The site on this target, a DUF1617 family protein from Lactobacillaceae, poses a problem of mixed chemistry. Aromatic and aliphatic patches lie among charged and amide side chains, spread over helices and loops, so a binder has to cover the greasy parts without leaving polar groups buried and unpaired. All structures and binding effects here are computational predictions, with no experimental measurements behind them.

Target sequence: MSKLIEFKNADLVPVGNFLAQAKLKGKASRGRTKLIKLLEDKNKEYNEDREEIRDPYFAKDDEGKSIVKDDKYVLKDETKADDLNKELIDLANENSKIEFTEYSEKFKALYEALNNYDYELSNADAVLYDLVLDQLENNFEKEGK

Starting binder, a 73-residue minibinder: QKEEDFVFEFNLKDEEEGKRQEFMVPVYKKDSDGSGKIEFYPAKSPEEAKKIIEEAGLEEALERFKEYFRPYQ

A model of the two together, with the target as the first chain:
Amino acid sequence: MSKLIEFKNADLVPVGNFLAQAKLKGKASRGRTKLIKLLEDKNKEYNEDREEIRDPYFAKDDEGKSIVKDDKYVLKDETKADDLNKELIDLANENSKIEFTEYSEKFKALYEALNNYDYELSNADAVLYDLVLDQLENNFEKEGK
Amino acid sequence: QKEEDFVFEFNLKDEEEGKRQEFMVPVYKKDSDGSGKIEFYPAKSPEEAKKIIEEAGLEEALERFKEYFRPYQ
């Protein structure tokens, strides 16, 4: 039995921002807070991976800092810009996996509250809401299979 | 080559002092001969990133940005 939710790295921040503004209370709110902290942990890993990918591409000054000219980073080799962007896109599309077995009761409360969410959602919020709800639903509605 | 591809690098909230990651917006520019070049702009906030996208005239990228980041009314 798997207690796992997944988000693309590119979705970590938007999902966290949606959760932060959601109107929740009680155990559902504590579940939301726990999920945000786990998203933050994954976002830190994502940020570290991005820095590791991009840093070798950028020209450095004498102090080892990336050079900014005309408000843009300077590449060591201008013909590599597409390669860098492809690596960053590939990383952004990788899934971060969040194990939540220890927090299952809180996440179940969060799922139930979101499933009965009575507030209007903007188009952007509706997309993010669906992403979170689908992940939670996959764990709590299909667990008996 | 996609003209509107972006890597959005925004933290969920301020991190530990001195460990803030620099944000970066790639801007794809297409020349008249059909070739493209990607430039990488640092940004310190969603507002700066939005300004870069708007100034670059990238309408589809701006709509995707609004969909994922909702910093203003």

The binder presents three strands, nearby loops and its second helix to the target. Each mutant is built on the best design so far and compared with it.

## Mutant 1

Q21S + K37V + E67Y has a strongly negative predicted effect. The binder's Gln21, on strand 2, hydrogen-bonds to target Asn47, and serine may be too short to do so. Lys37 only grazes target Glu78, while Glu67, on helix 2, rests against target Ala124. The mutant has no reliable pose, so the cause stays open.

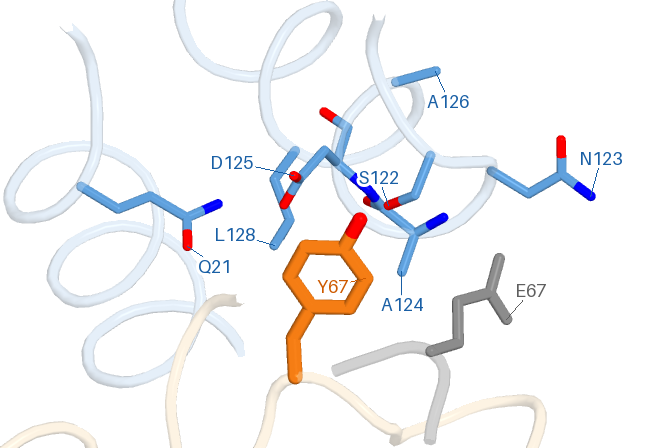
E67Y overlaid on the earlier pose near target Ala124 and Asp125, with the old side chain gray, the new one orange and target residues blue. In every panel, a dashed line is a polar contact in that particular model; only those that persist from model to model count as bonds in the text.

## Mutant 2

For F8L + E39K, the predicted effect is again very negative. The binder's loop residue Phe8 has little contact to lose, but Glu39, on strand 3, forms a salt bridge with target Lys72. Reversing that charge could turn attraction into repulsion, though no dependable pose emerges to confirm it.

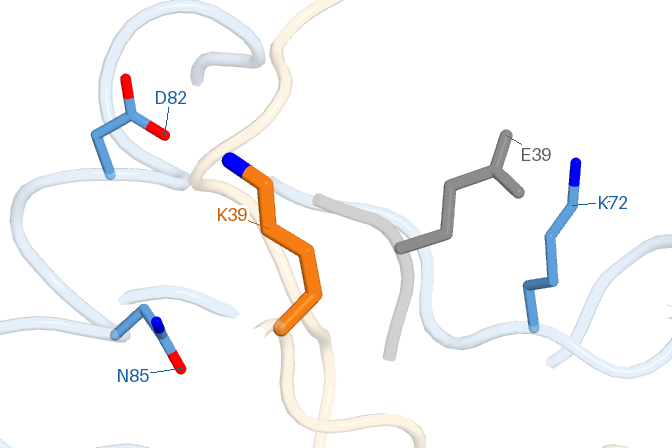
E39K overlaid on the earlier pose, with target Lys72, Asp82 and Asn85.

## Mutant 3

L12D + E15W + E39D comes out strongly negative in the prediction. The binder's Leu12 lies against target Val13 and Glu40, an awkward place for an acid, and Glu15 has no steady partner. Asp39 keeps the charge that suits target Lys72 but has less reach. With the pose uncertain, these are only possible explanations.

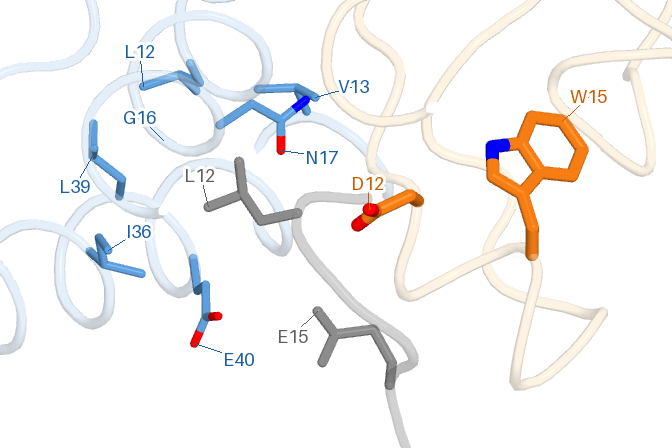
L12D and E15W overlaid on the earlier pose, near target Val13, Asn17 and Glu40.

## Mutant 4

The predicted effect of E9W + I38T is neutral. On binder strand 1, Trp9 gives up glutamate's salt bridges to target Arg50 and Arg54. On strand 3, Thr38 keeps isoleucine's contact with target Asn85 and hydrogen-bonds to Asp82. Losses and gains may cancel, and neither mutation is kept.

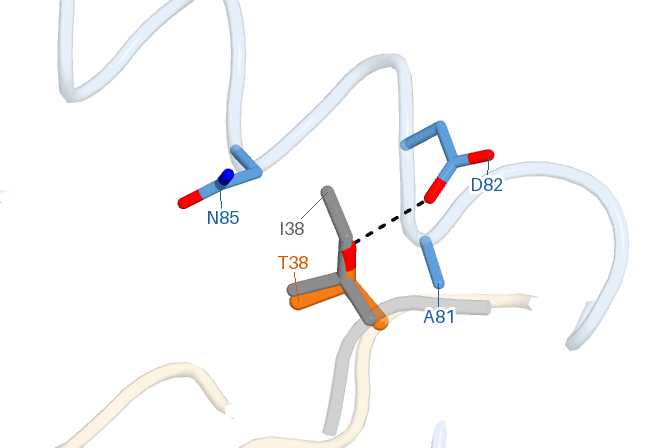
I38T beside target Ala81, Asp82 and Asn85.

## Mutant 5

P42L + E67L has a positive predicted effect and becomes the best design so far. The binder's Leu42 sits against target Val68 and Tyr73, as proline did, but adds a backbone hydrogen bond with Asp71. Proline has no backbone NH, so replacing it can let a strand pair further.

On helix 2, Leu67 trades glutamate's contact with target Ala124 for packing on Pro14 and a backbone hydrogen bond to Asn17. The binder's Arg64 and Tyr68 now engage target Ala10, and Arg64 also pairs with Asp11. Either mutation could drive the gain.

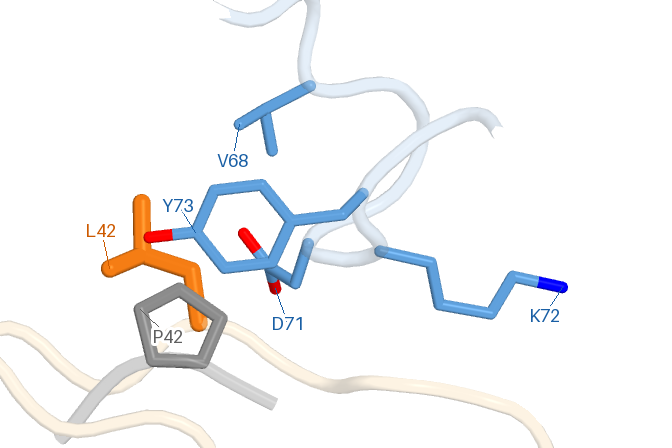
P42L with target Val68, Asp71, Lys72 and Tyr73.

## Mutant 6

E9G + N11S is neutral in the prediction and is not kept. In this pose the binder's Glu9 leans on target Arg50 and Leu88 without a salt bridge, and Asn11 only brushes Glu51 and Arg54. The smaller replacements hardly reach the target, but there may have been little to lose.

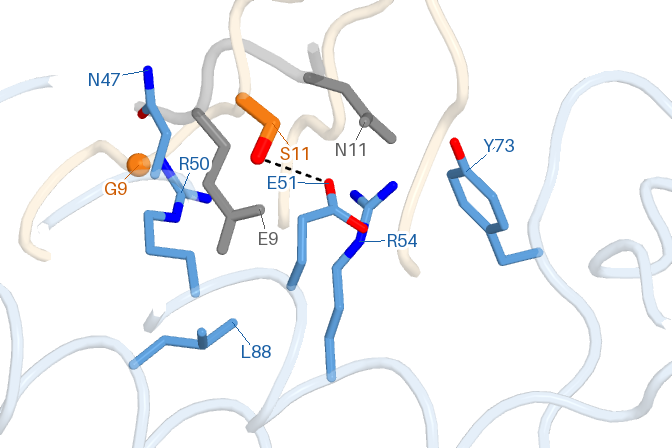
E9G and N11S near target Asn47, Arg50, Glu51 and Arg54.

## Mutant 7

With D5L + E55D the predicted effect is positive, and both mutations carry forward. The binder's Leu5 touches target Ile89 more lightly than aspartate did, and position 55, on helix 1, has no steady contact before or after. The gain may be indirect: binder Glu4 now packs on Ile89 and makes a backbone hydrogen bond to target Asn85, although Glu3 comes near the like-charged target Asp82.

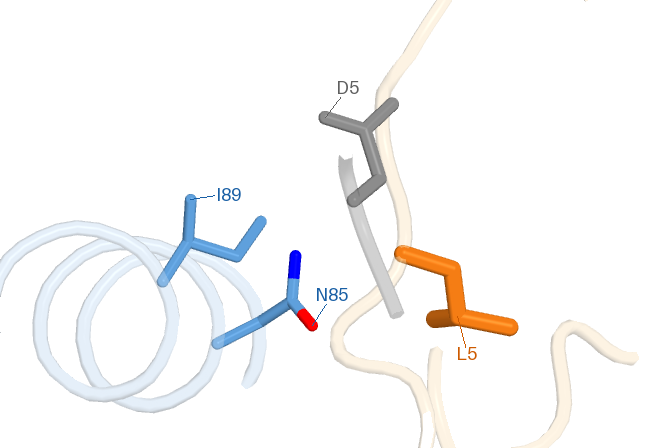
D5L beside target Asn85 and Ile89.

## Mutant 8

V7N + Y41F gives a negative predicted effect. The binder's Val7 had no steady contact, whereas Asn7 hydrogen-bonds to target Tyr46 and the Leu88 backbone. Meanwhile binder residues 4 and 6 lose their backbone bonds to target Asn85, which may outweigh that gain. On strand 3, Phe41 keeps tyrosine's contact with target Lys72 but not with Asp71.

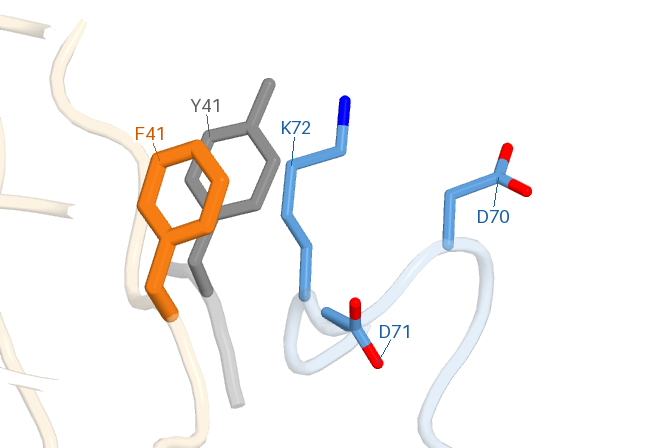
Y41F next to target Asp70, Asp71 and Lys72.

## Mutant 9

The predicted effect of E16L + Y41F is also negative. Leu16 replaces a binder loop residue with no steady contact and only skims the target around Ala20 and Ile36. Phe41 again lacks the contact with target Asp71. Binder Leu12 gains packing, but the backbone bonds to target Asn85 disappear, a possible reason for the decline.

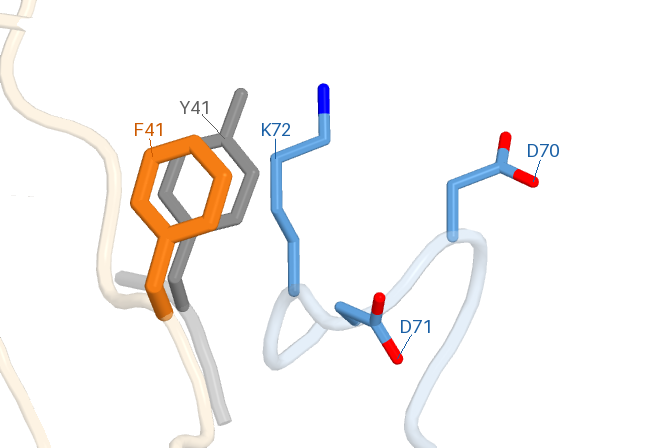
Y41F with target Asp70, Asp71 and Lys72.

## Mutant 10

For F8P + E9G, the prediction is negative. The binder's Glu9 now has salt bridges to target Arg50 and Arg54, and glycine forfeits them, which may explain the contrast with mutant 6. Pro8, replacing a residue with no steady contact, only grazes Arg50, and binder Glu4 loses its hold on target Asn85 and Ile89.

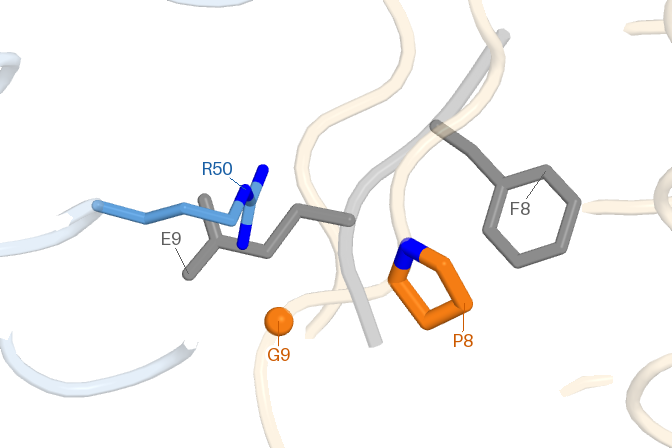
F8P and E9G near target Arg50, with the old binder overlaid on the new pose.

## Mutant 11

E15V + E16L + Y41F has a negative predicted effect. The two hydrophobic loop residues, replacing glutamates without steady partners, only brush the surface around target Asn17. Phe41 touches just target Lys72. Despite extra packing by binder Val7 and Phe10, the backbone bonds to target Asn85 are lost again.

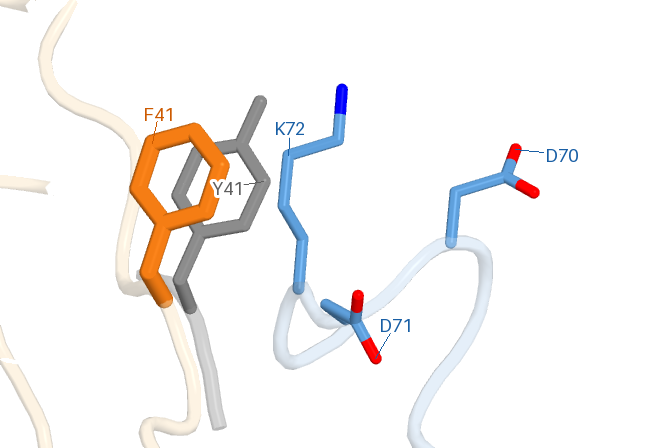
Y41F alongside target Asp70, Asp71 and Lys72.

## Mutant 12

The predicted effect of V7N + Y41F + R70P is positive, and all three join the best design so far. Binder Asn7 has no steady contact this time, and Phe41 rests on target Lys72. In the loop after helix 2, Pro70 gives up arginine's hydrogen bond to target Gln21 and salt bridge to Asp125, and only grazes Asn17.

This differs from mutant 8 only by R70P, so proline makes the difference in this background. Its contacts do not explain why. It may stiffen the loop, and the binder's backbone bonds to target Asn85 survive here.

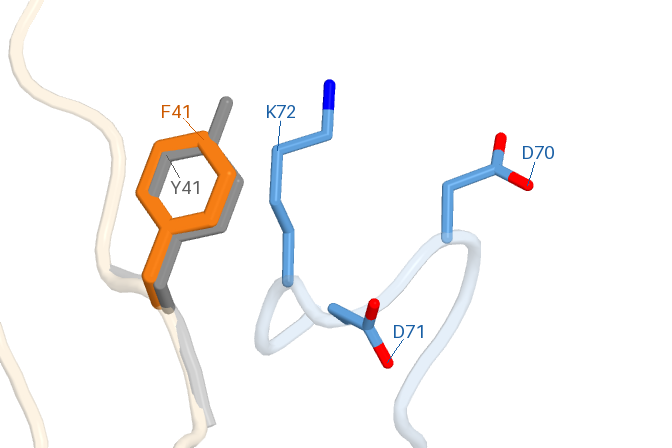
Y41F beside target Asp70, Asp71 and Lys72.

## Mutant 13

E9G + E15V produces a strongly negative predicted effect. Binder position 15 has no steady contact either way, while Gly9 loses the salt bridges to target Arg50 and Arg54. Its neighbours on strand 1, Phe10 and Asn11, also lose hydrogen bonds to target Arg50 and Asn47, suggesting that a flexible glycine loosens this stretch.

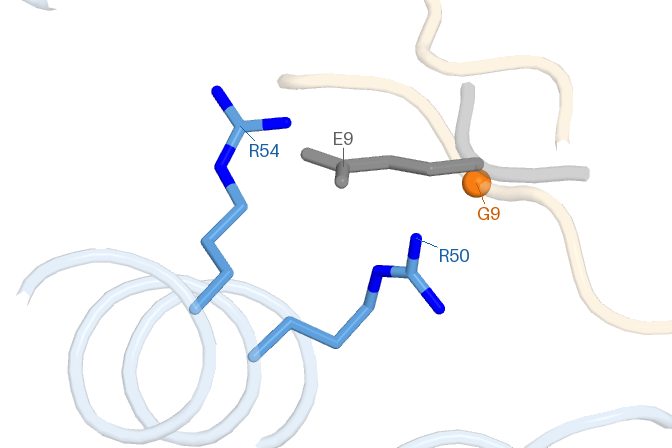
E9G with target Arg50 and Arg54.

## Mutant 14

For L5F + F6W + Y68R, the predicted effect is large and negative. The pose shifts. Binder Phe5 packs on target Asn85 and Ile89 more than leucine did, but Trp6 abandons phenylalanine's place on Leu88 and Ile89 and its backbone bond to Asn85. On helix 2, Arg68 loses tyrosine's packing on target Pro14 and its hydrogen bond to Ala10. Either loss could contribute.

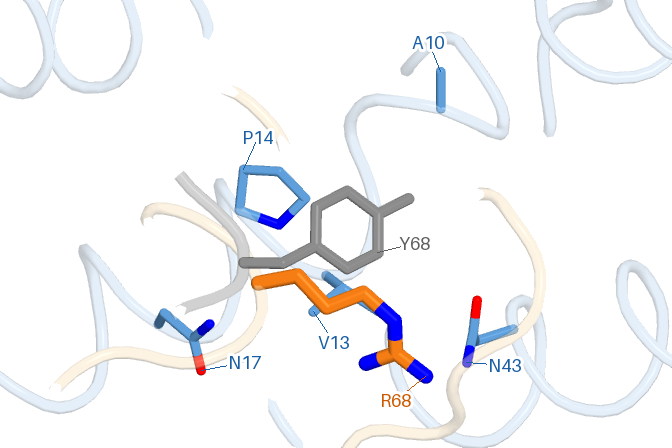
Y68R near target Ala10, Val13, Pro14 and Asn17.

## Mutant 15

F8P + E16L is strongly negative in the prediction. Neither original binder residue has a steady contact, and the mutant yields no trustworthy pose, so contacts cannot explain the result. Proline might distort the loop leading into strand 1.

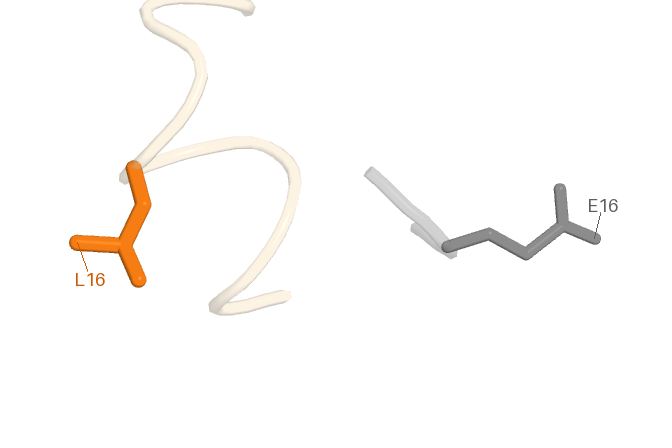
E16L overlaid on the earlier pose, with no target residue close enough to draw.

## Mutant 16

The predicted effect of F10Q + E39Q + Y68L is heavily negative. The binder's Phe10 bonds to target Arg50 through its backbone, which glutamine could also do in principle. Gln39 lacks the charge for target Lys72, and Leu68 has neither ring nor hydroxyl to offer the patch at target Ala10, Val13 and Pro14. No reliable pose is available to weigh these changes.

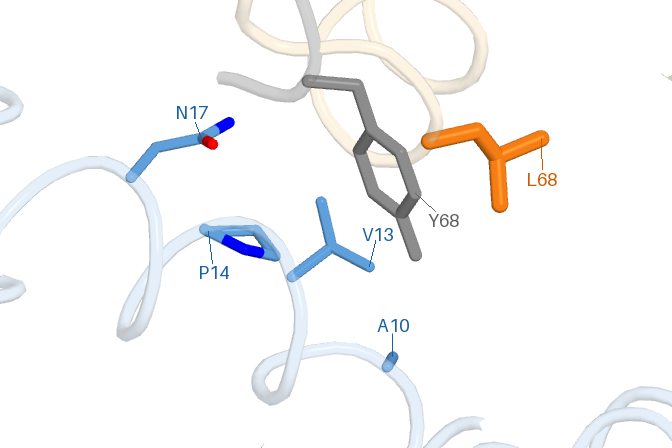
Y68L overlaid on the earlier pose, with target Ala10, Val13, Pro14 and Asn17.

## Mutant 17

I38T + R64Y has a very negative predicted effect. Binder Thr38 again hydrogen-bonds to target Asp82. Tyr64 keeps a hydrogen bond to target Asp11 but loses arginine's salt bridge and its contacts with Ala10, and the binder's bonds to Asn85 from residues 4 and 6 go too. Since I38T was part of a neutral mutant, R64Y is the likelier cause, though the backgrounds differ.

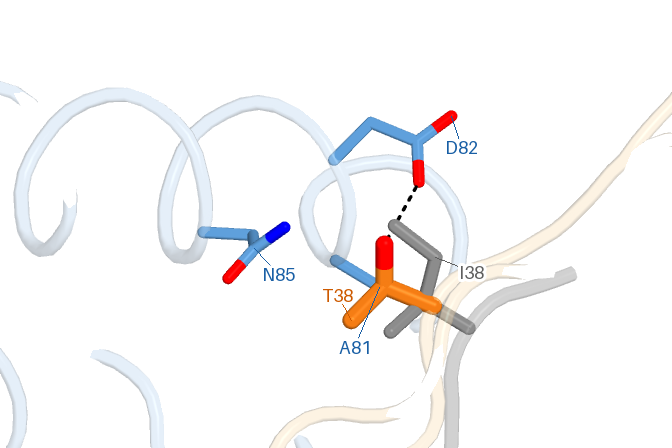
I38T with target Ala81, Asp82 and Asn85.

## Mutant 18

With F6L + E39A, the predicted effect is strongly negative. Binder Leu6 still reaches target Ile89 but loses Leu88 and the backbone bond to Asn85. Ala39 is too short to do more than graze target Lys72 and cannot form the salt bridge. New contacts from binder Tyr28 evidently do not compensate.

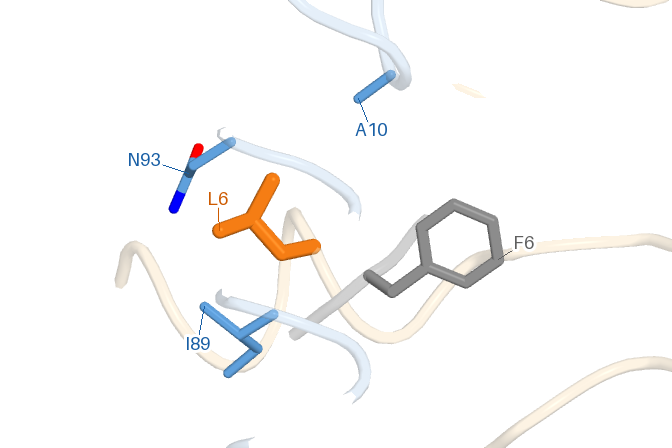
F6L near target Ala10, Ile89 and Asn93, with the old binder overlaid on the new pose.

## Mutant 19

F6I + E39V likewise gives a large negative predicted effect. Binder Ile6 has no steady contact where phenylalanine covered target Leu88 and Ile89. Val39 still packs on target Lys72, without the charge pairing. Hydrophobicity alone seems insufficient, though the two mutations cannot be separated.

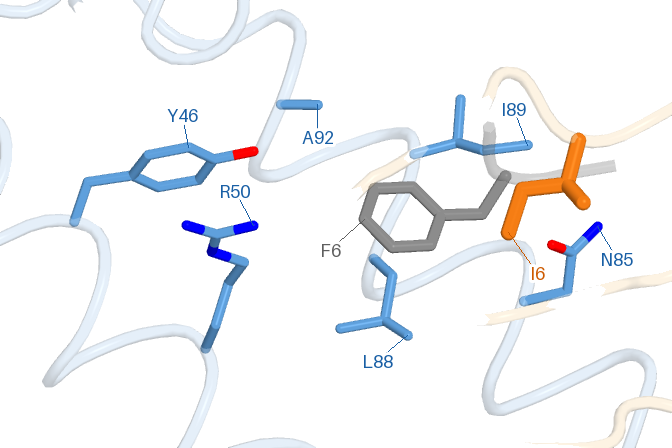
F6I near target Asn85, Leu88, Ile89 and Ala92.

## The resulting design

Mutant 12 is the best overall, with predicted binding far better than the start. It carries D5L + V7N + Y41F + P42L + E55D + E67L + R70P.

Final sequence: QKEELFNFEFNLKDEEEGKRQEFMVPVYKKDSDGSGKIEFFLAKSPEEAKKIIEDAGLEEALERFKLYFPPYQ

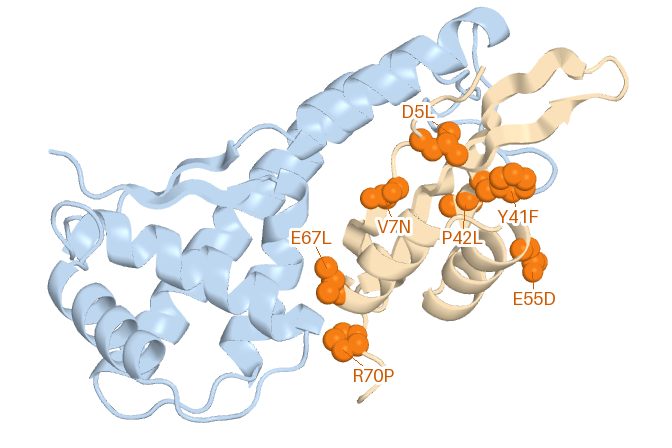
The final complex, with the target pale blue, the binder pale orange and the side chains that differ from the start as orange spheres.

## What this target wants

The predictions favor a binder strand that pairs with the target's backbone at Asp71 and Tyr73. Binder Leu42 supplies both backbone bonding and hydrophobic cover there. Binder Phe40 sits among target Phe58, Tyr73, Leu75, Ala81 and Leu84, with Met24 alongside, although neither was varied.

On helix 2, they favor Leu67 and Tyr68 over the target's Val13 and Pro14 patch, with Arg64 paired to target Asp11 and proline at binder position 70. At the binder's N-terminus, they favor Phe6 on target Leu88 and Ile89, with backbone bonds to Asn85. Glutamate suits binder position 39, facing target Lys72, and position 9 when the pose lets it reach Arg50 and Arg54.

The predictions argue against replacing binder Phe6, Glu39 or Tyr68, putting proline at position 8, or adding hydrophobic residues at 15 and 16. All of these were tested alongside other mutations, so their individual costs remain uncertain. New contacts also deserve caution when they come at the expense of the backbone bonds to target Asn85.